User: The target is 16S rRNA (guanine(966)-N(2))-methyltransferase RsmD from Eubacteriales.

Target sequence: MRIIAGRSKGRILESIKGRNTRPTSDKVKEALFNIIQGRIPESIVLDIFAGTGNLGLESLSRGANRAIFIDNDIKAVKTIKRNCYNLGYEKQSEIYRNDAARGLTELSKRDILFDIIFMDPPYGRGYEEPLLQLIYDLNILHNDGIIVIEHDSKTVLPIRIAGLYCYDSRKYGGTGVSFYRKE

Starting nanobody, numbered sequentially: QVQLVESGGGSVQAGGSLRLSCAASGTTSLLRIFGWFRQAPGKEREGVAALRPALGYTYYADSVKGRFTVSLDNAKNTVYLQMNSLKPEDTALYYCAATDDPYFRRNILRIFDYWGQGTQVTVSA

Here is the predicted structure of the unmutated complex.
Amino acid sequence: MRIIAGRSKGRILESIKGRNTRPTSDKVKEALFNIIQGRIPESIVLDIFAGTGNLGLESLSRGANRAIFIDNDIKAVKTIKRNCYNLGYEKQSEIYRNDAARGLTELSKRDILFDIIFMDPPYGRGYEEPLLQLIYDLNILHNDGIIVIEHDSKTVLPIRIAGLYCYDSRKYGGTGVSFYRKE
Amino acid sequence: QVQLVESGGGSVQAGGSLRLSCAASGTTSLLRIFGWFRQAPGKEREGVAALRPALGYTYYADSVKGRFTVSLDNAKNTVYLQMNSLKPEDTALYYCAATDDPYFRRNILRIFDYWGQGTQVTVSA
């Protein structure tokens, strides 16, 4: 997995030791970031199910101001910390070990609004809709912010859930990417 | 050290327009959010408008929505407040404010580090 663009273009992210994860292809990541590129500069980014930090770190490379990473796997958290250190993003990053729902709830206590929230949950576990509902209810998404969800291409996500509206959806082989905003 | 200097205040009849300017100088490269506040005599200071330039996000108090517009001229390091359809209740001392806080907060009025001295706006009936 590598950084595709920005000040860290071409840098390789360390993988999670002893874990084979489904990698987002460089093509999917490039396509995703081409769609959202106008939203990245100076943005405040949340990367839930962050894994290696792939999406949050790509955002920082492309000019995001801050990224917060949440993953419940200690090996992932250690890998994110190492990648942030190696790329020089320590001062722009906060890294938390927590399950997604609890982590979101704790963040909601900080009076922060996110411009971009990435979610790449394990496929087939039913995380997508409950977390979309929770993000809306916690009021942690900026009114002009977006949620970007990677999911199994076979998964059908609702057009509307709470006050969120799916304004774009793309398929790249077995991977779907869905984009939500506040109505 | 950041310095903010407001100008453009004055007296105008109801229905008129004014444009306030806020020139920023000093170490301005890290400023993230600009705001306009106002304080009428005997009242608490209130937020009027805010701008997050990098993303073009704006905030307006309900009492001024549709009448006031905030903008930035990066070349001049100057923030503007265009005030149209002015009402007597808009009479106040208007302040420019700025912060380098990277986070956009739900209560945007809580964290501004740098303040101007204010410029008076008086709207007569």

Expert: Every structure and binding outcome here comes from computation, not measurement.

User: How would you classify the effect of binder substitutions L55R and R105Y: enhancing, neutral or detrimental?

Expert: Greatly enhancing, by prediction, making this the running best. The starting nanobody has no reliable pose, but this variant does. In CDR2, R55 forms a salt bridge with target D115 and hydrogen-bonds to the backbone of R39 and P41. In CDR3, Y105 rests against target D111 and I112. Either substitution could drive the gain.

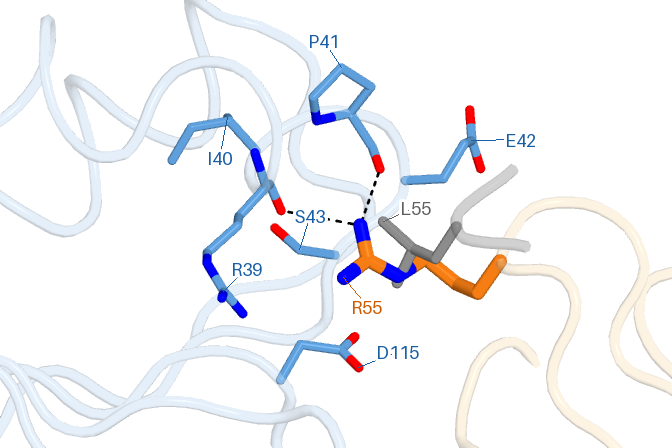
L55R is shown near target R39, P41 and D115, with the old side chain gray, the new one orange and target residues blue. Each close-up shows one of several predicted models, with close polar atoms joined by dashes; the text counts only contacts that most of the models share.

User: Is the A54K, F104I, R106W variant a stronger or weaker binder than the running best?

Expert: Much weaker in the prediction, with no dependable pose. In the running best, A54 touches target E42, F104 lies against target H142, and R106 pairs with target D111. Removing that charge pair may contribute.

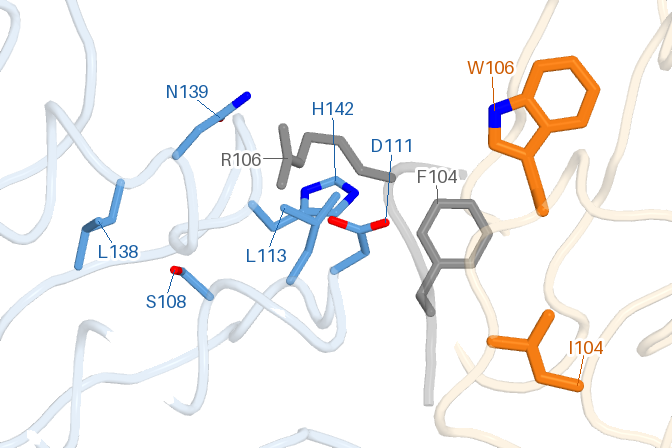
R106W and F104I are overlaid on the earlier pose, near target D111, L113 and H142.

User: Could Y57L with F104W boost affinity?

Expert: No, predicted binding falls sharply. Leucine lacks the hydroxyl of Y57 and loses its hydrogen bond to target D115 and its contact with H142. Binder R55 also loses its bond to target P41. W104 keeps the backbone hydrogen bond with target L113, so position 57 seems the likelier cause.

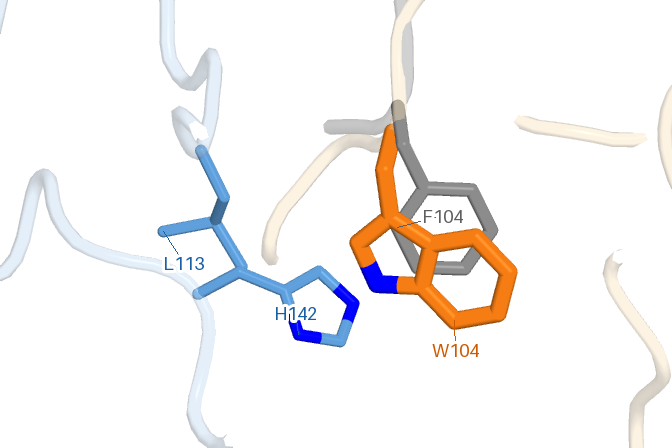
F104W is shown beside target L113 and H142.

User: Assess whether Y103D with R106F damages binding.

Expert: It does; modelled binding suffers badly, and no clear pose emerges. Y103 normally covers target I44, R66, I68 and I112 and hydrogen-bonds to E94. Aspartate probably suits that largely hydrophobic patch poorly, while F106 cannot form a salt bridge with target D111.

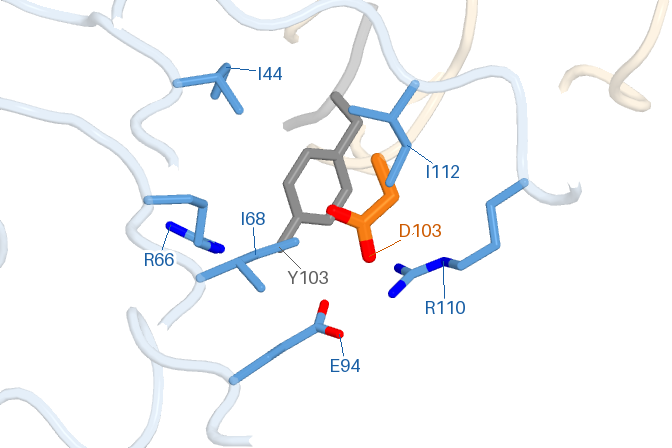
Y103D is overlaid on the earlier pose, near target I44, I68, E94 and I112.

User: How would you classify Y57T, Y103S and F104I together?

Expert: Strongly detrimental, by prediction, with placement uncertain. Three aromatic rings give way to smaller side chains, which plausibly cannot reach target D115 or cover I44, I112 and H142 as well.

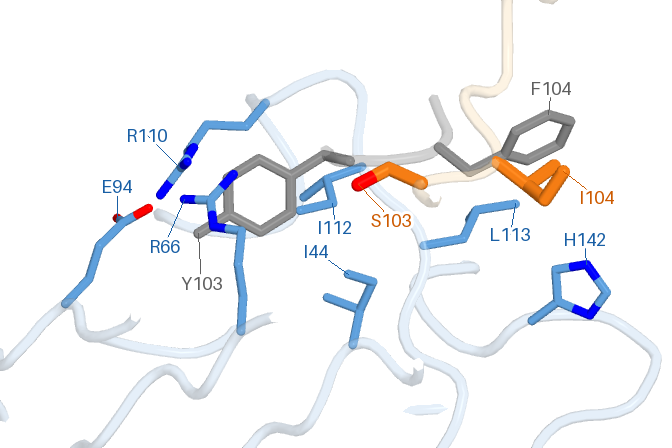
Y103S and F104I are shown with target I44, I112, L113 and H142.

User: Is the A54I, P102L, Y103F variant stronger or weaker?

Expert: It is predicted to be far weaker and has no settled pose. A54 sits against target E42 and P102 against target R66, so larger replacements might crowd them. F103 also lacks the hydroxyl that bonds to target E94. These effects cannot be separated here.

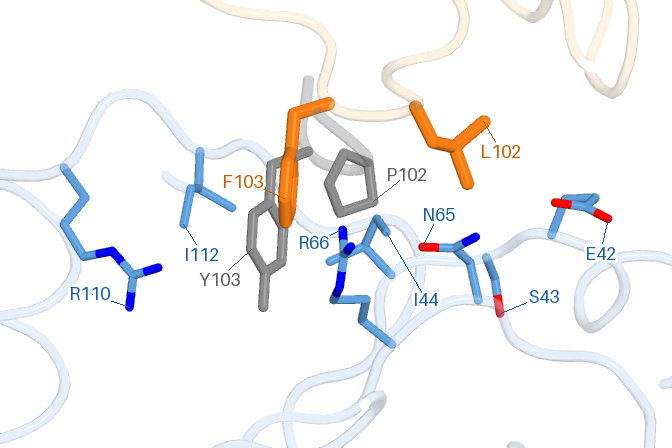
Y103F and P102L are shown near target I44, R66 and I112.

User: Could R55G with Y57L strengthen binding?

Expert: No, binding is expected to drop steeply, and the pose becomes unreliable. Both side chains that bond to target D115 disappear, suggesting that CDR2 loses a polar anchor.

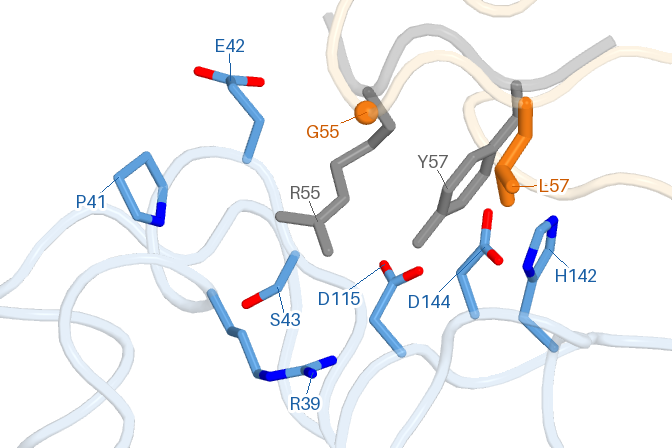
R55G and Y57L are overlaid on the earlier pose, near target R39, P41, D115 and H142.

User: Do R32K, F104W and R106K damage binding?

Expert: They don't; predicted binding improves greatly, and this becomes the running best. In CDR1, R32 only grazes target N65, whereas K32 forms a salt bridge with target E42, as binder R52 now does too. K106 keeps the bridge to target D111 and adds hydrogen bonds to the backbone of L138 and N139. W104 preserves the contacts of F104. The compact lysine tips may fit better, though no substitution is isolated.

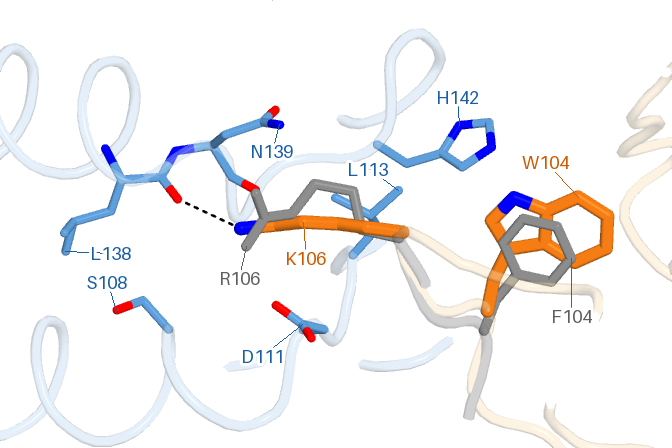
R106K and F104W are shown with target D111, L113, L138, N139 and H142.

User: Is Y103F with I108P enhancing, neutral or detrimental?

Expert: Enhancing, by prediction, and both carry forward into the running best. F103 gives up the hydrogen bond to target E94 but lies against I44, R66, I68 and I112, suggesting that the ring matters more than the hydroxyl. Binder K106 loses its backbone bond to target N139. Binder position 108 makes no lasting target contact either way, though proline might stiffen the loop.

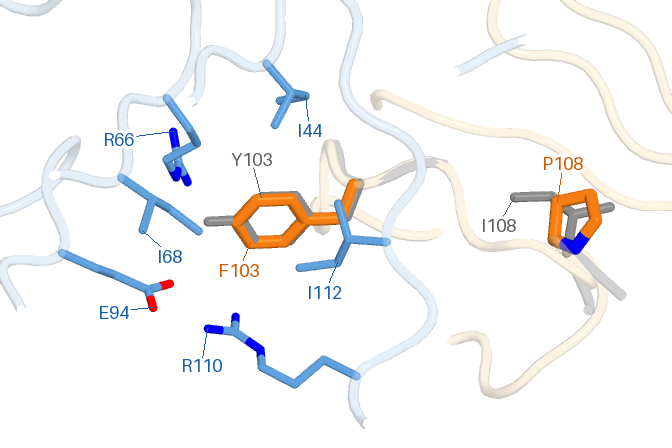
Y103F and I108P are shown with target I44, I68, E94 and I112.

User: Is the K32R, R52L, P102V variant stronger or weaker than that?

Expert: Much weaker, as modelled. R32 retains the salt bridge to target E42, but L52 loses both the bridge and the backbone hydrogen bond that R52 makes there. V102 also loses touch with target I44. Both losses may matter.

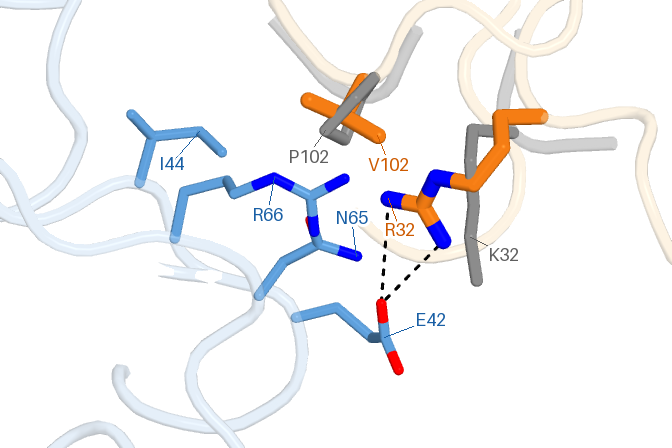
P102V and K32R are shown near target E42, I44, N65 and R66.

User: Could A54S with P102I raise affinity?

Expert: No, computed affinity falls a long way. S54 still touches target E42, but I102 loses target I44, and binder K32 and R52 both lose their bridges to E42. Proline may hold a loop shape that supports these contacts.

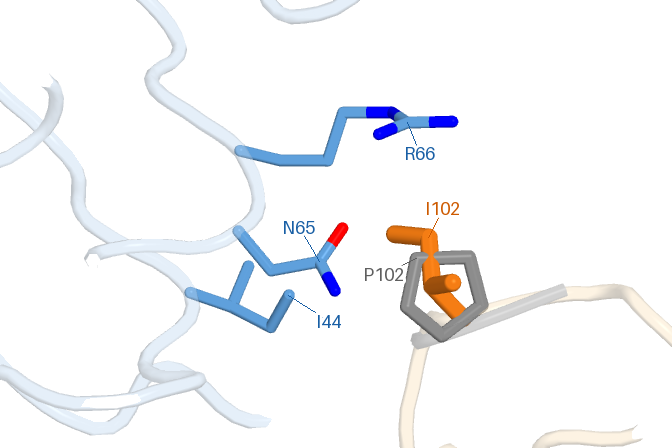
P102I is shown beside target I44, N65 and R66.

User: Assess whether K32L with Y105F harms binding.

Expert: It does; predicted binding suffers severely, leaving no trustworthy pose. Leucine cannot pair with the charge of target E42. F105 keeps a ring that could rest on target D111 and I112, and the contacts don't reveal whether its missing hydroxyl matters.

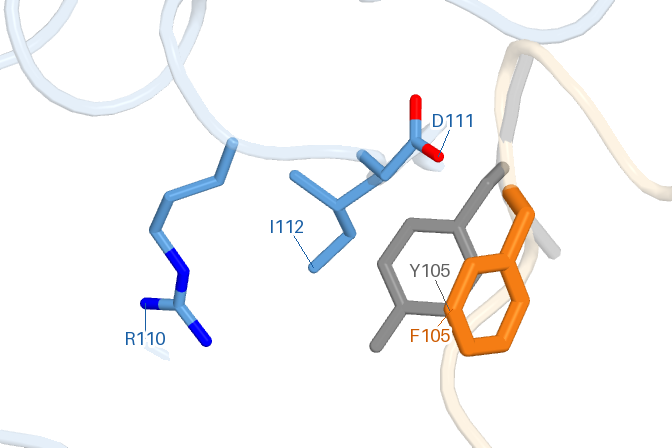
Y105F is shown near target R110, D111 and I112.

User: How would you classify R52N with Y57R?

Expert: Highly detrimental in the prediction. R57 gains salt bridges with target D115 and D144 and a hydrogen bond to H142, but the shorter, neutral N52 lets go of target E42. The new charge pairs apparently cannot make up for losing R52, the tyrosine ring, or both.

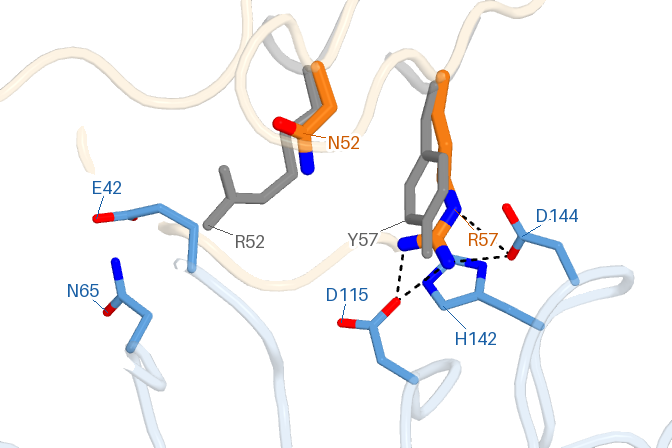
Y57R and R52N are shown with target E42, D115, H142 and D144.

User: Is the R52Y, Y57D, F103I variant stronger or weaker?

Expert: Far weaker, by prediction, with no convincing placement. Y52 removes a positive charge beside target E42, D57 may repel target D115, and I103 may cover the patch around target I44 less well than a ring.

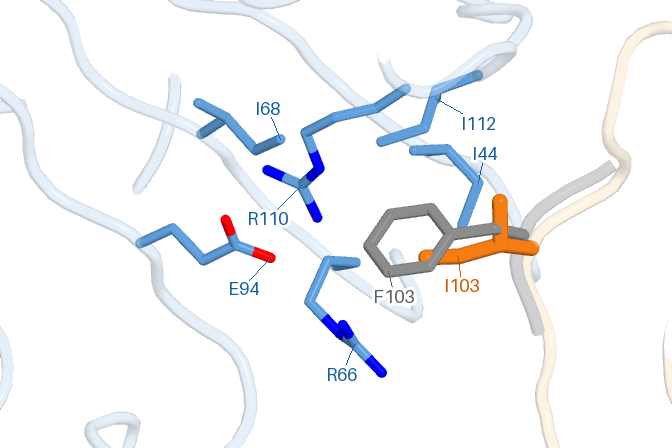
F103I is shown among target I44, R66, I68 and I112.

User: Could K32N with Y57K boost binding?

Expert: No, expected binding is much reduced, and the pose is unresolved. N32 cannot form a salt bridge with target E42. K57 complements target D115 in charge but may not replace the ring lying against H142.

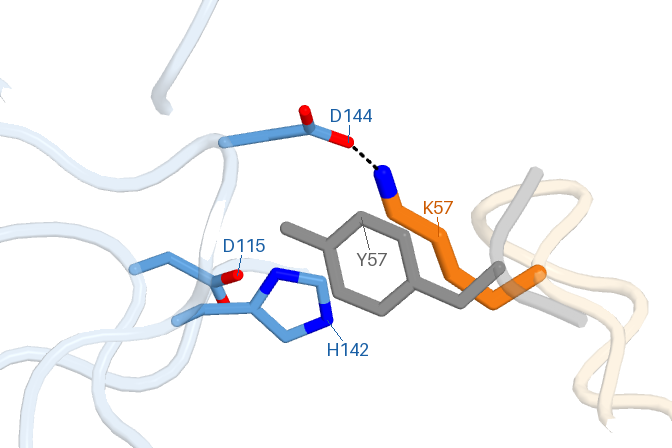
Y57K is shown near target D115, H142 and D144.

User: Does R55K with R110I in the binder damage binding?

Expert: It does; modelled binding suffers greatly. K55 keeps only the hydrogen bond to target R39, losing the bond to P41 and the bridge to D115. Binder R52 also loses its bridge to target E42, and W104 its contact with target H142. Binder R110 hardly meets the target, so losing the branched, multiply bonding tip of R55 is the likelier cause.

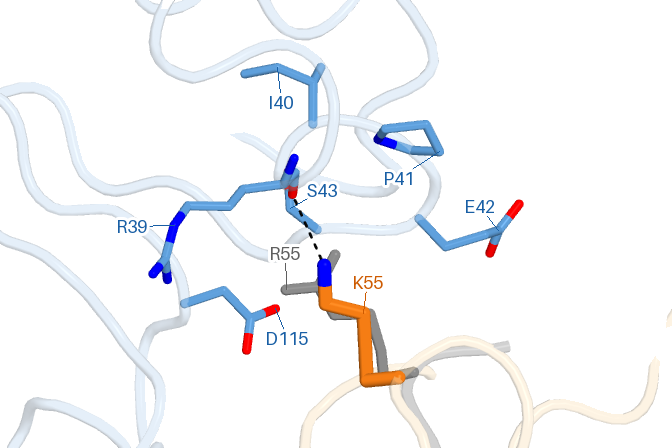
R55K is shown with target R39, P41, E42 and D115.

User: Which design is best overall?

Expert: The one carrying R32K, L55R, Y103F, F104W, R105Y, R106K and I108P. Its interface is confidently modelled, and it is predicted to bind far better than the start.

Final sequence: QVQLVESGGGSVQAGGSLRLSCAASGTTSLLKIFGWFRQAPGKEREGVAALRPARGYTYYADSVKGRFTVSLDNAKNTVYLQMNSLKPEDTALYYCAATDDPFWYKNPLRIFDYWGQGTQVTVSA

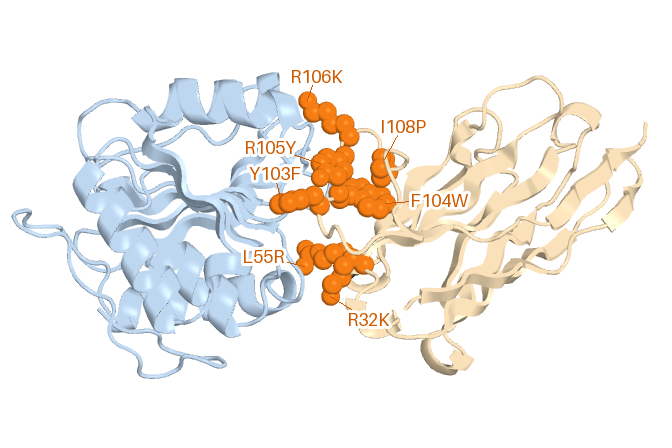
The final complex shows the target in pale blue and the binder in pale orange, with side chains changed from the start as orange spheres.

User: What does this target want from a binder?

Expert: The predictions favor positive side chains facing its acidic residues: binder K32 and R52 at target E42, R55 at target D115, and K106 at target D111. Shape seems to count too, with arginine favored at 55 and lysine at 32 and 106.

They also favor aromatic rings: binder Y57 at target D115 and H142, F103 on the target's isoleucine patch, W104 at target H142, and Y105 at target D111 and I112. Backbone hydrogen bonds from binder 104 and 106 to target L113 and D111 fasten CDR3 alongside.

They argue against removing those charges or rings, placing aspartate at binder 57 or 103, and replacing binder A54 or P102. Because every variant combines substitutions, each single-position preference remains an inference.